A phenylalanine, on a loop near the start of the chain, is the only aromatic residue in this site on Ribonuclease R from Gammaproteobacteria. The rest is mostly helical, mixing leucines with acidic side chains. The binder is an antibody Fv.

Target sequence, possibly a single domain: MSKDPFQEREAEKYENPIPSREFILAHLEKREKPASREELAAEMNIQGDEQLEALRRRLRAMERDGQLVFTRRQCYVLPERLDLLAR

Starting antibody: VH: EVQLVESGGGLVQPGGSLRLSCAASGFSIFAHHISWVRQAPGKGLEWVASIRIYTLKIDYADSVKGRFTISADTSKNTAYLQMNSLRAEDTAVYYCARLVSKEGIFLLWGQGTLVTVSS VL: DIQMTQSPSSLSASVGDRVTITCRASQDITKNLAWYQQKPGKAPKLLIYSASSLLSGVPSRFSGSGSGTDFTLTISSLQPEDFATYYCQQSLSYPLTFGQGTKVEIK

Here is the predicted structure of the unmutated complex.
Amino acid sequence: MSKDPFQEREAEKYENPIPSREFILAHLEKREKPASREELAAEMNIQGDEQLEALRRRLRAMERDGQLVFTRRQCYVLPERLDLLAR
Amino acid sequence: EVQLVESGGGLVQPGGSLRLSCAASGFSIFAHHISWVRQAPGKGLEWVASIRIYTLKIDYADSVKGRFTISADTSKNTAYLQMNSLRAEDTAVYYCARLVSKEGIFLLWGQGTLVTVSS
Amino acid sequence: DIQMTQSPSSLSASVGDRVTITCRASQDITKNLAWYQQKPGKAPKLLIYSASSLLSGVPSRFSGSGSGTDFTLTISSLQPEDFATYYCQQSLSYPLTFGQGTKVEIK
Repeated sequence: MSKDPFQEREAEKYENPIPSREFILAHLEKREKPASREELAAEMNIQGDEQLEALRRRLRAMERDGQLVFTRRQCYVLPERLDLLAR
Repeated sequence: EVQLVESGGGLVQPGGSLRLSCAASGFSIFAHHISWVRQAPGKGLEWVASIRIYTLKIDYADSVKGRFTISADTSKNTAYLQMNSLRAEDTAVYYCARLVSKEGIFLLWGQGTLVTVSS
Repeated sequence: DIQMTQSPSSLSASVGDRVTITCRASQDITKNLAWYQQKPGKAPKLLIYSASSLLSGVPSRFSGSGSGTDFTLTISSLQPEDFATYYCQQSLSYPLTFGQGTKVEIK
């Protein structure tokens, strides 16, 4: 199980940290297929109401910042995956 | 509009240094893989370096290892190529390109910037 | 390192001709092969990836085939805008390497 190389940075900023944006992107790259928020939480072992809400907010912020794409099937995917997909 | 724009090319003497910039717009470099590919005048294409920011993975061609450094500044949405100890054979148009990592292909390219290394 | 060799180095053709360019890898790269078009003074443009997958927006007269070590780019009916230099590129492993190019010129 890989660890978040940015875990210390996150712990310095947040009392109850969740995986960094970098870790989330690396996870999606390894996974390759789109993942729902629930799948990401399970796969990254994120538990607790506060942490799950933090994940939801981080995913929305990453999408707003252009770092993730949210699909109509309510899944997240790396932006590069859409470059080659047929519509 | 999604684009890459290179800058920083020019004339430099052998042994000199230059820093190239690759400014991205319309997408975040944080979630992508940025590469430099060069083309000597009248010659073919040569991959030079790649950076994958969110995994901290950097790769270099053997011909430039130890002399060139690729980096990125996500706050400026810009990648860089620091070129030191330049040689005549480094003379080329330098392209910044976005690598699609699974397929290993260069989908988005900038316009290129010319680096000339000459006495 | 995987060496890529294109053939021919240049060719002359007329509008409407069928053009075939070949690319050979120094080792088995399965279907990890891309084709690019480059016009003078411009950056390369991706045409085909994974040996035979046509990028969206590329005219259907372009096609790619092959697997392993031998690959072909075909232009079924050459158009005036197709006069350019074409490059193959292997995508199996670093260093990513290109063929030396094939210049397609007007006859």

Residues are numbered sequentially along each chain, not by an antibody convention. All structures here are computed, and each effect on binding is a judgment drawn from a model's assessment of the interface, not a measurement. Each round alters the parent, the best design up to that point.

What does VH F30G/L107F, in CDR-H1 and CDR-H3, do to the starting design? The variant is predicted to bind much more weakly. In the parent, VH Phe30 lies against target Arg21, Glu22, Leu25 and Gln67, and VH Leu107 against target Asp83. Glycine leaves nothing to cover the first patch, while phenylalanine adds bulk at the second. Either could be costly, but the variant cannot be placed reliably enough to tell.

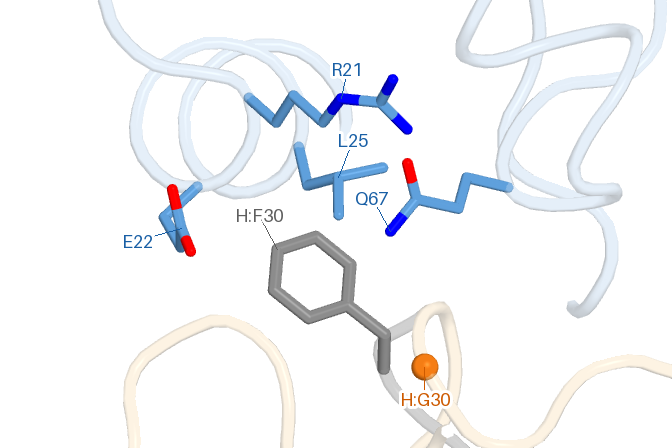
VH F30G is shown with target Arg21, Glu22, Leu25 and Gln67, with the old side chain gray, the new one orange and the target blue. Here and below, any dashes link polar atoms that lie close in one sampled model; the text goes by what most predictions agree on, which may be fewer bonds.

How does VH F30T/S101N fare, in the same two loops? Predicted binding is weaker. VH Thr30 reaches only target Glu22, leaving Arg21, Leu25 and Gln67 behind. VH Asn101 keeps the backbone hydrogen bond to target Glu80 but trades serine's side-chain bond to that residue for one to Glu29. A short, polar threonine is probably a poor cover for the patch around Leu25, though the asparagine may share the cost.

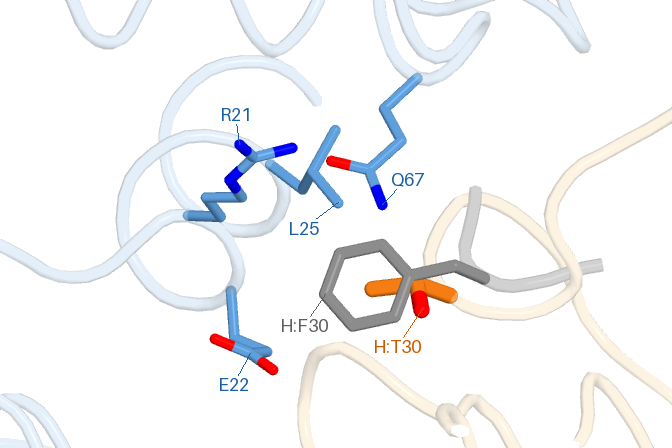
VH F30T is shown with target Arg21, Glu22, Leu25 and Gln67.

What follows from VH F30L/V100H? This design is predicted to bind much more tightly and becomes the parent. VH Leu30 meets the same target residues as phenylalanine did, so the patch needs no aromatic ring. In CDR-H3, where valine only grazed the target, VH His100 rests against Glu80, Asp83 and Leu84 and hydrogen-bonds to the Glu80 backbone.

Nearby, VH Ser28 gains a hydrogen bond to target Gln67 and VH Leu107 reaches target Leu84, while VH His32 draws back and VH Lys102 loses its salt bridge to target Glu32. A better fit at both changed positions is plausible, and neither can claim the gain alone.

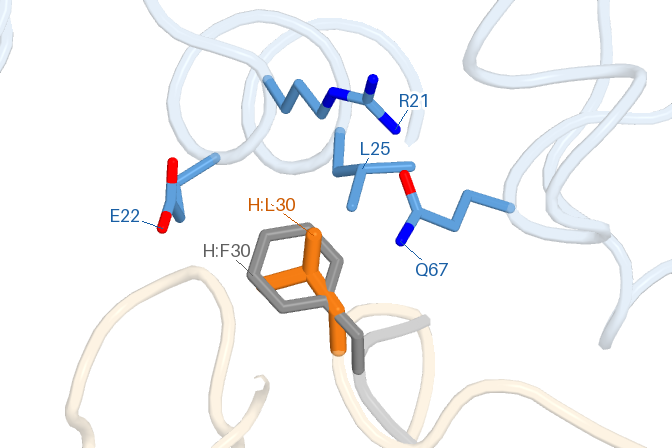
VH F30L is shown with target Arg21, Glu22, Leu25 and Gln67.

What happens when VH L30V is paired with VL L55I, in CDR-L2? The pair is predicted to bind more weakly. VH Val30 still touches target Glu22 and Gln67 but falls short of Arg21 and Leu25. VL position 55 only brushes target Leu84 with either side chain. The likelier cause is therefore valine, which is hydrophobic like leucine but has less reach.

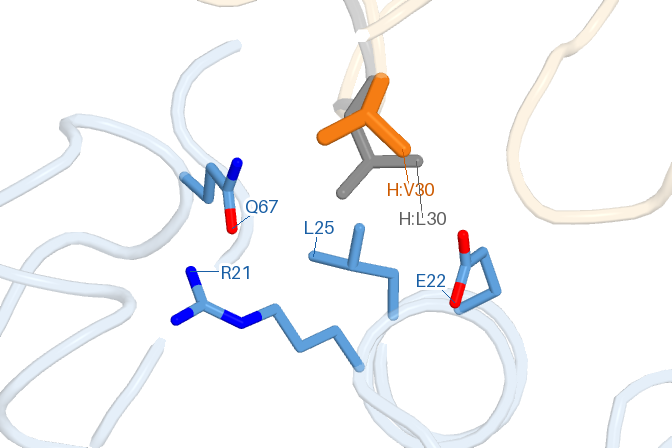
VH L30V is shown with target Arg21, Glu22, Leu25 and Gln67.

Where does VH S28D, in CDR-H1, lead alongside the framework change VL Y49F? It leads to weaker predicted binding. VH Asp28 preserves the hydrogen bond to target Gln67, and VL Phe49 still lies on target Leu84. However, the unchanged VH Leu30 loses touch with target Arg21 and Gln67. A new negative charge near target Asp65 may shift the loop, although the missing tyrosine hydroxyl could also matter.

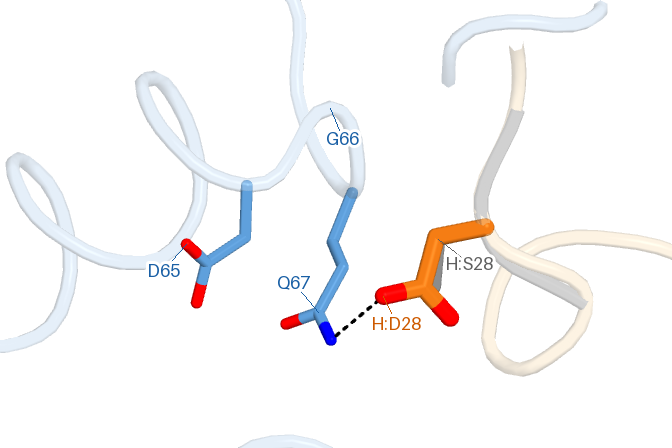
VH S28D is shown with target Asp65, Gly66 and Gln67.

What is the effect of VH H32D, in CDR-H1, with VL Y49K? The antibody is predicted to bind far more weakly, and its position on the target becomes uncertain. In the parent, VH His32 sits just within reach of target Pro79 and Glu80, and VL Tyr49 covers target Leu84. Aspartate may be repelled by that acidic stretch, and lysine replaces a broad ring with a flexible, charged chain beside a hydrophobic residue.

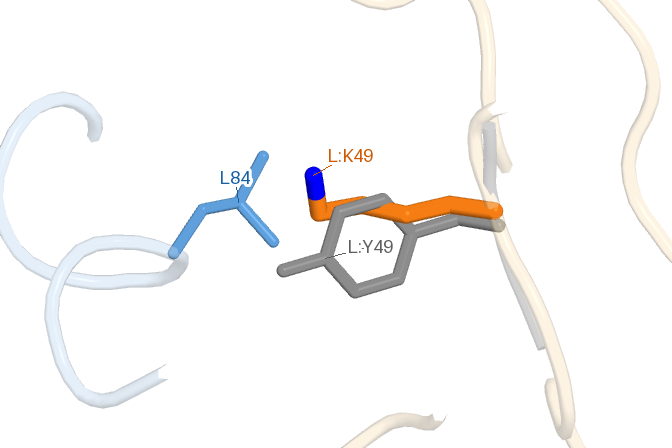
VL Y49K is shown with target Leu84.

How does VH A31Y/Y54N, spanning CDR-H1 and CDR-H2, compare? Much weaker binding is predicted. The parent's small VH Ala31 fits among target Leu25, Gln67 and Pro79, where tyrosine may lack room. VH Tyr54 lies along target Glu22, Leu25, Ala26 and Glu29 and hydrogen-bonds to Glu29, a span that asparagine is unlikely to match. Both explanations are inferences, since the variant has no dependable modelled position.

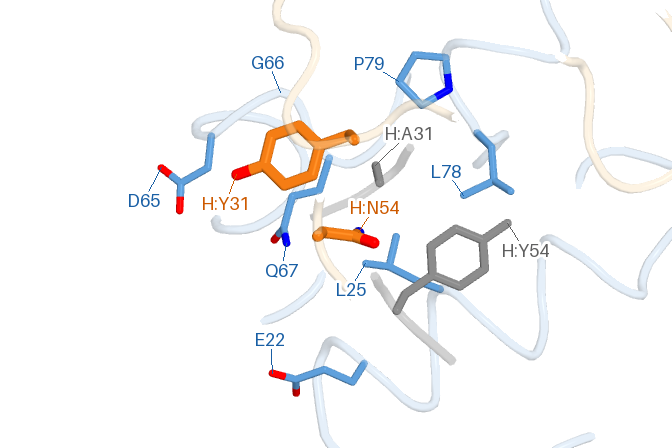
VH A31Y/Y54N is shown with target Glu22, Leu25, Gln67, Pro79 and their neighbors.

What does VH H33S do on its own? This CDR-H1 change is predicted to make the antibody bind more tightly, and it is carried forward. VH His33 had only a glancing contact with target Glu29, and serine makes no lasting contact at all. VH Ser101 even loses a hydrogen bond to target Glu80. The contacts do not explain the gain, though a smaller residue might give neighboring side chains more room.

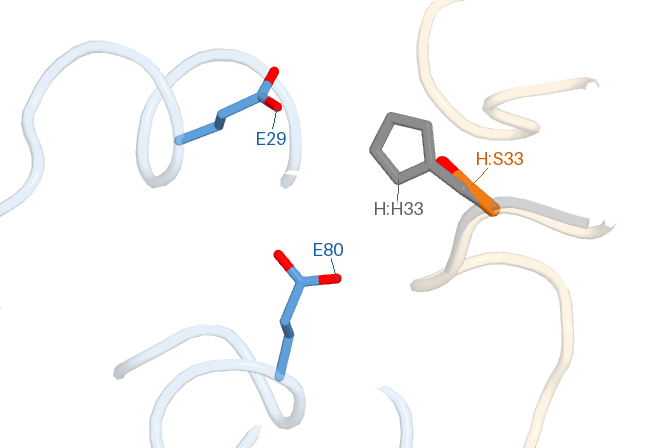
VH H33S is shown with target Glu29 and Glu80.

What comes of VH L30H with VL Y49V? Predicted binding is far weaker, and no reliable arrangement of the complex emerges. Histidine brings a polar ring to the patch around target Leu25 that VH Leu30 covered. Valine offers target Leu84 much less surface than VL Tyr49 did. Either change, or both, may spoil the packing.

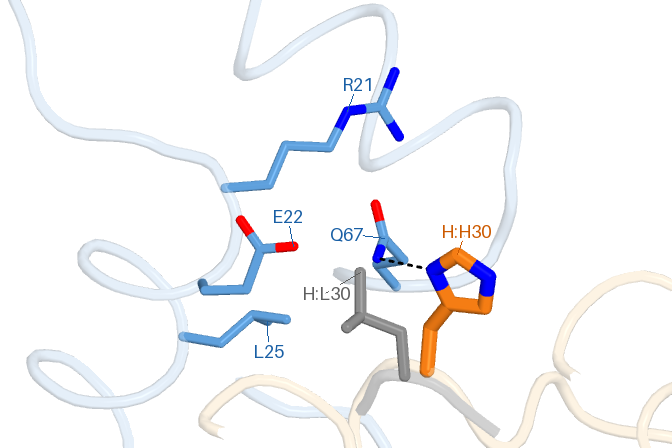
VH L30H is shown with target Arg21, Glu22, Leu25 and Gln67.

How does the antibody respond to VH H32R/R52K, in CDR-H1 and CDR-H2? It is predicted to bind more tightly, and both changes pass into the parent. Where histidine was marginal, VH Arg32 lies along target Pro79 and Glu80 and forms a salt bridge with Asp83. VH Lys52 retains the packing and salt bridge that arginine made with target Glu29. The long, positive side chain at 32 is the likelier source of the gain, although it is not tested alone.

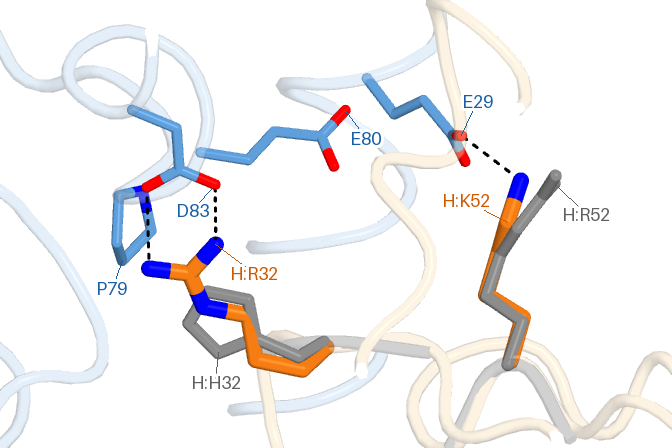
VH H32R/R52K is shown with target Glu29, Pro79, Glu80 and Asp83.

What about VH R32L/L56S, again in those two loops? This variant is predicted to bind more weakly. VH Leu32 keeps none of arginine's contacts, and VH Ser56 loses the hydrophobic contact leucine made with target Phe6. In CDR-H3, Lys102 drops a backbone hydrogen bond to target Glu80 and Leu107 leaves target Leu84. A new hydrogen bond from VL Tyr49 to the Leu84 backbone apparently cannot make up for these losses.

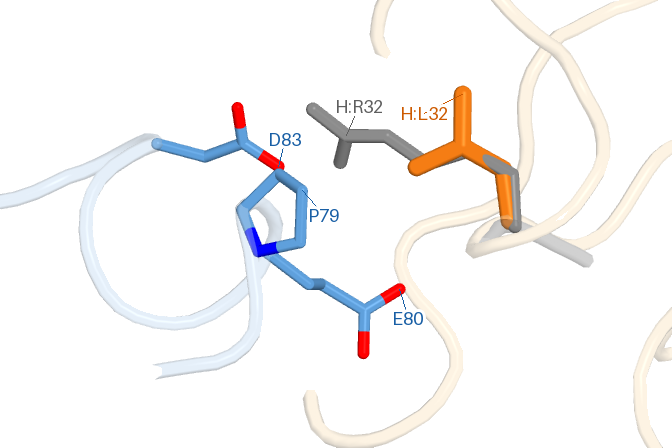
VH R32L is shown with target Pro79, Glu80 and Asp83.

What is the result of VH L30V/R98K, in CDR-H1 and CDR-H3? Binding is predicted to weaken. VH Val30 now touches only target Gln67. VH Lys98 hardly reaches target Asp83, with which arginine formed a salt bridge. VH Arg32 also slips off target Glu80, and VH Leu107 off Leu84. Both changes preserve chemical class while shortening the side chain, suggesting that reach matters as well as charge or hydrophobicity.

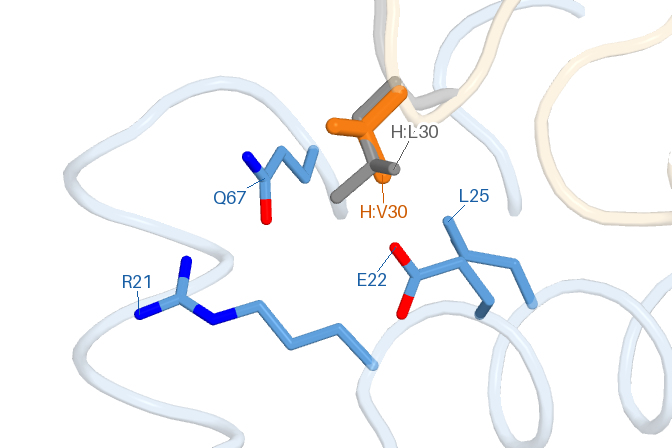
VH L30V is shown with target Arg21, Glu22, Leu25 and Gln67.

How does VH R32A fare with VL Y49F? Together they are predicted to bind more weakly than the parent. VH Ala32 gives up the salt bridge to target Asp83 and the packing on Pro79 and Glu80, while VL Phe49 stays against target Leu84. The visible loss points to arginine's removal. Still, both variants carrying Y49F fall behind, so that change cannot be assumed harmless.

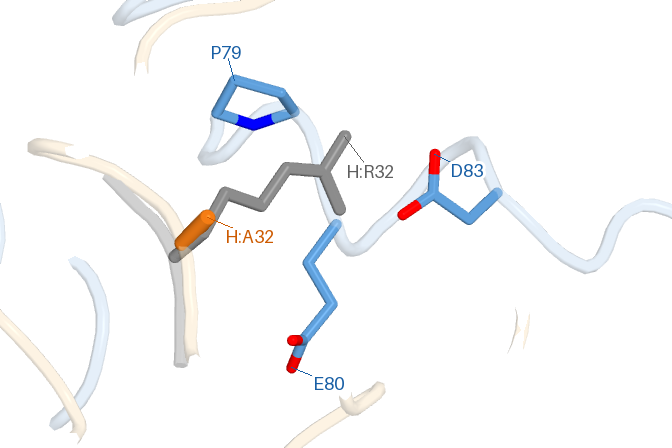
VH R32A is shown with target Pro79, Glu80 and Asp83.

What does VH Y54K/S101G bring about? The variant is predicted to bind much more weakly, and its placement is unresolved. Lysine might seem suited to target Glu22 and Glu29, but it lacks the flat ring that VH Tyr54 lays across Leu25 and Ala26. Glycine removes the hydroxyl that VH Ser101 offers target Glu80 in this parent, and may also loosen CDR-H3.

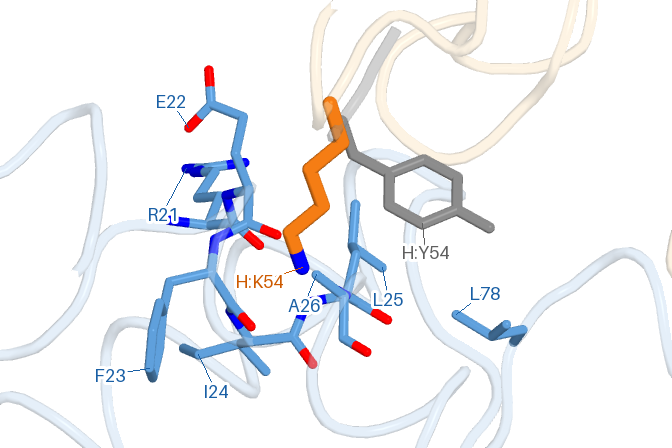
VH Y54K, overlaid on the parent's pose, is shown with target residues including Glu22, Leu25 and Ala26.

And what of VH I29V/H100N, in CDR-H1 and CDR-H3? Predicted binding is about the same, and the parent is retained. VH position 29 makes no persistent target contact either way. VH Asn100 keeps the hydrogen bond to the target Glu80 backbone and adds one to Asp83, while histidine's packing and the VH Lys102 bond to Glu80 disappear. These effects may roughly cancel, suggesting that position 100 accepts more than one hydrogen-bond donor.

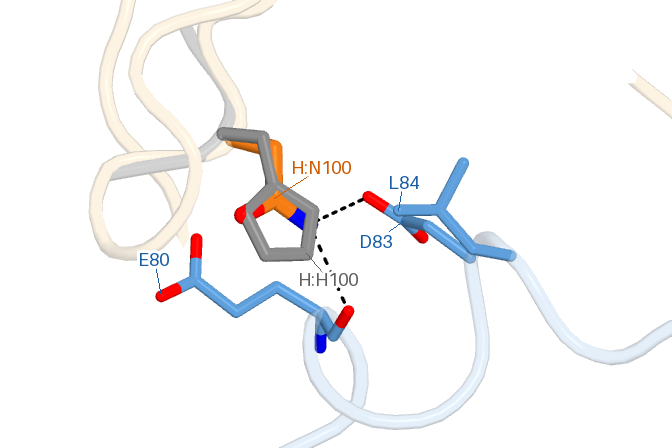
VH H100N is shown with target Glu80, Asp83 and Leu84.

What happens with VH L56E and VL Y49D? Far weaker binding is predicted, with no trustworthy model of the complex. In the parent, VH Leu56 and VL Tyr49 meet the hydrophobic target residues Phe6 and Leu84, respectively. Carboxylates are costly to bury against such partners, and the site's negative charge probably adds repulsion.

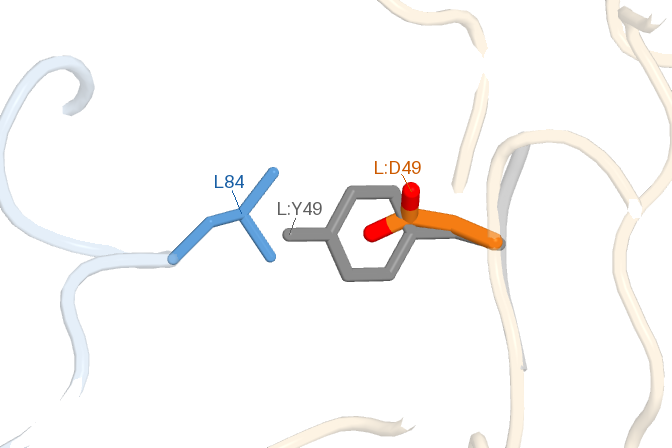
VL Y49D, overlaid on the parent's pose, is shown with target Leu84.

How does VH S28V/I105W, in CDR-H1 and CDR-H3, turn out? It is predicted to bind much more weakly. VH Val28 touches target Gly66 and Gln67 but cannot supply serine's hydrogen bond. VH Trp105 meets target Leu84, as isoleucine did, yet VH His100 loses that contact. VH Lys102 also loses its bond to target Glu80, and VH Leu30 leaves target Arg21. The bulky tryptophan may crowd CDR-H3 while valine unsettles CDR-H1.

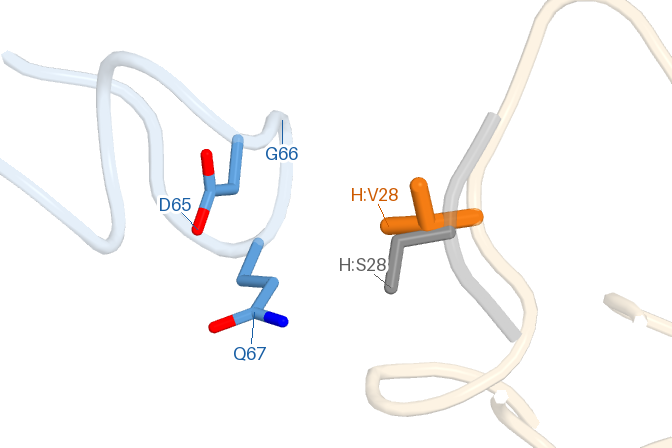
VH S28V is shown with target Asp65, Gly66 and Gln67.

The best design overall carries VH F30L/H32R/H33S/R52K/V100H, with VL unchanged. Its interface is modelled with confidence, and it is predicted to bind much more tightly than the starting antibody.

Final antibody: VH: EVQLVESGGGLVQPGGSLRLSCAASGFSILARSISWVRQAPGKGLEWVASIKIYTLKIDYADSVKGRFTISADTSKNTAYLQMNSLRAEDTAVYYCARLHSKEGIFLLWGQGTLVTVSS VL: DIQMTQSPSSLSASVGDRVTITCRASQDITKNLAWYQQKPGKAPKLLIYSASSLLSGVPSRFSGSGSGTDFTLTISSLQPEDFATYYCQQSLSYPLTFGQGTKVEIK

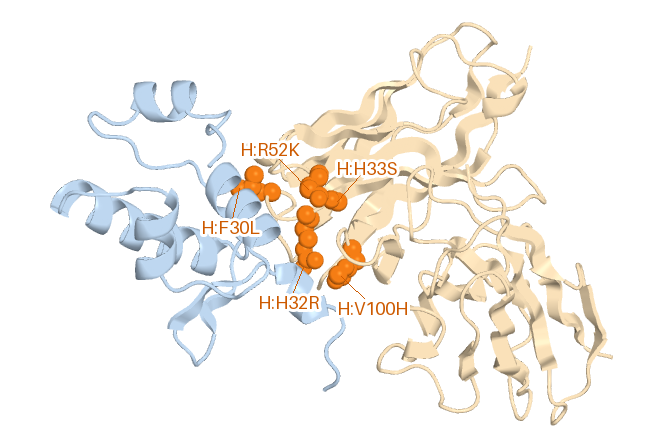
The final complex is shown with the target pale blue, the antibody pale orange and the side chains that differ from the start as orange spheres.

What does this target want from a binder? Since most changes come in pairs, individual preferences remain inferences. Around target Leu25, the predictions favor a hydrophobic residue with leucine's reach at VH 30, a small alanine at VH 31 and tyrosine at VH 54. Beside them, VH Ser28 provides a neutral hydrogen-bonding partner for target Gln67, and serine is preferred to histidine at VH 33.

For the acidic residues, the predictions favor arginines at VH 32 and 98 reaching target Asp83, and lysine or arginine at VH 52 facing Glu29. Target Glu80 takes hydrogen bonds from histidine or asparagine at VH 100 and from VH Ser101. The hydrophobic edges suit VH Leu56 against target Phe6, and VL Tyr49 with VH Ile105 and Leu107 against target Leu84.

The predictions argue against adding acidic side chains, putting short or polar residues at VH 30, replacing either VH Tyr54 or VL Tyr49, and adding bulk at VH 31, 105 or 107. They favor positive charge where it can reach a carboxylate without displacing a ring that covers hydrophobic surface.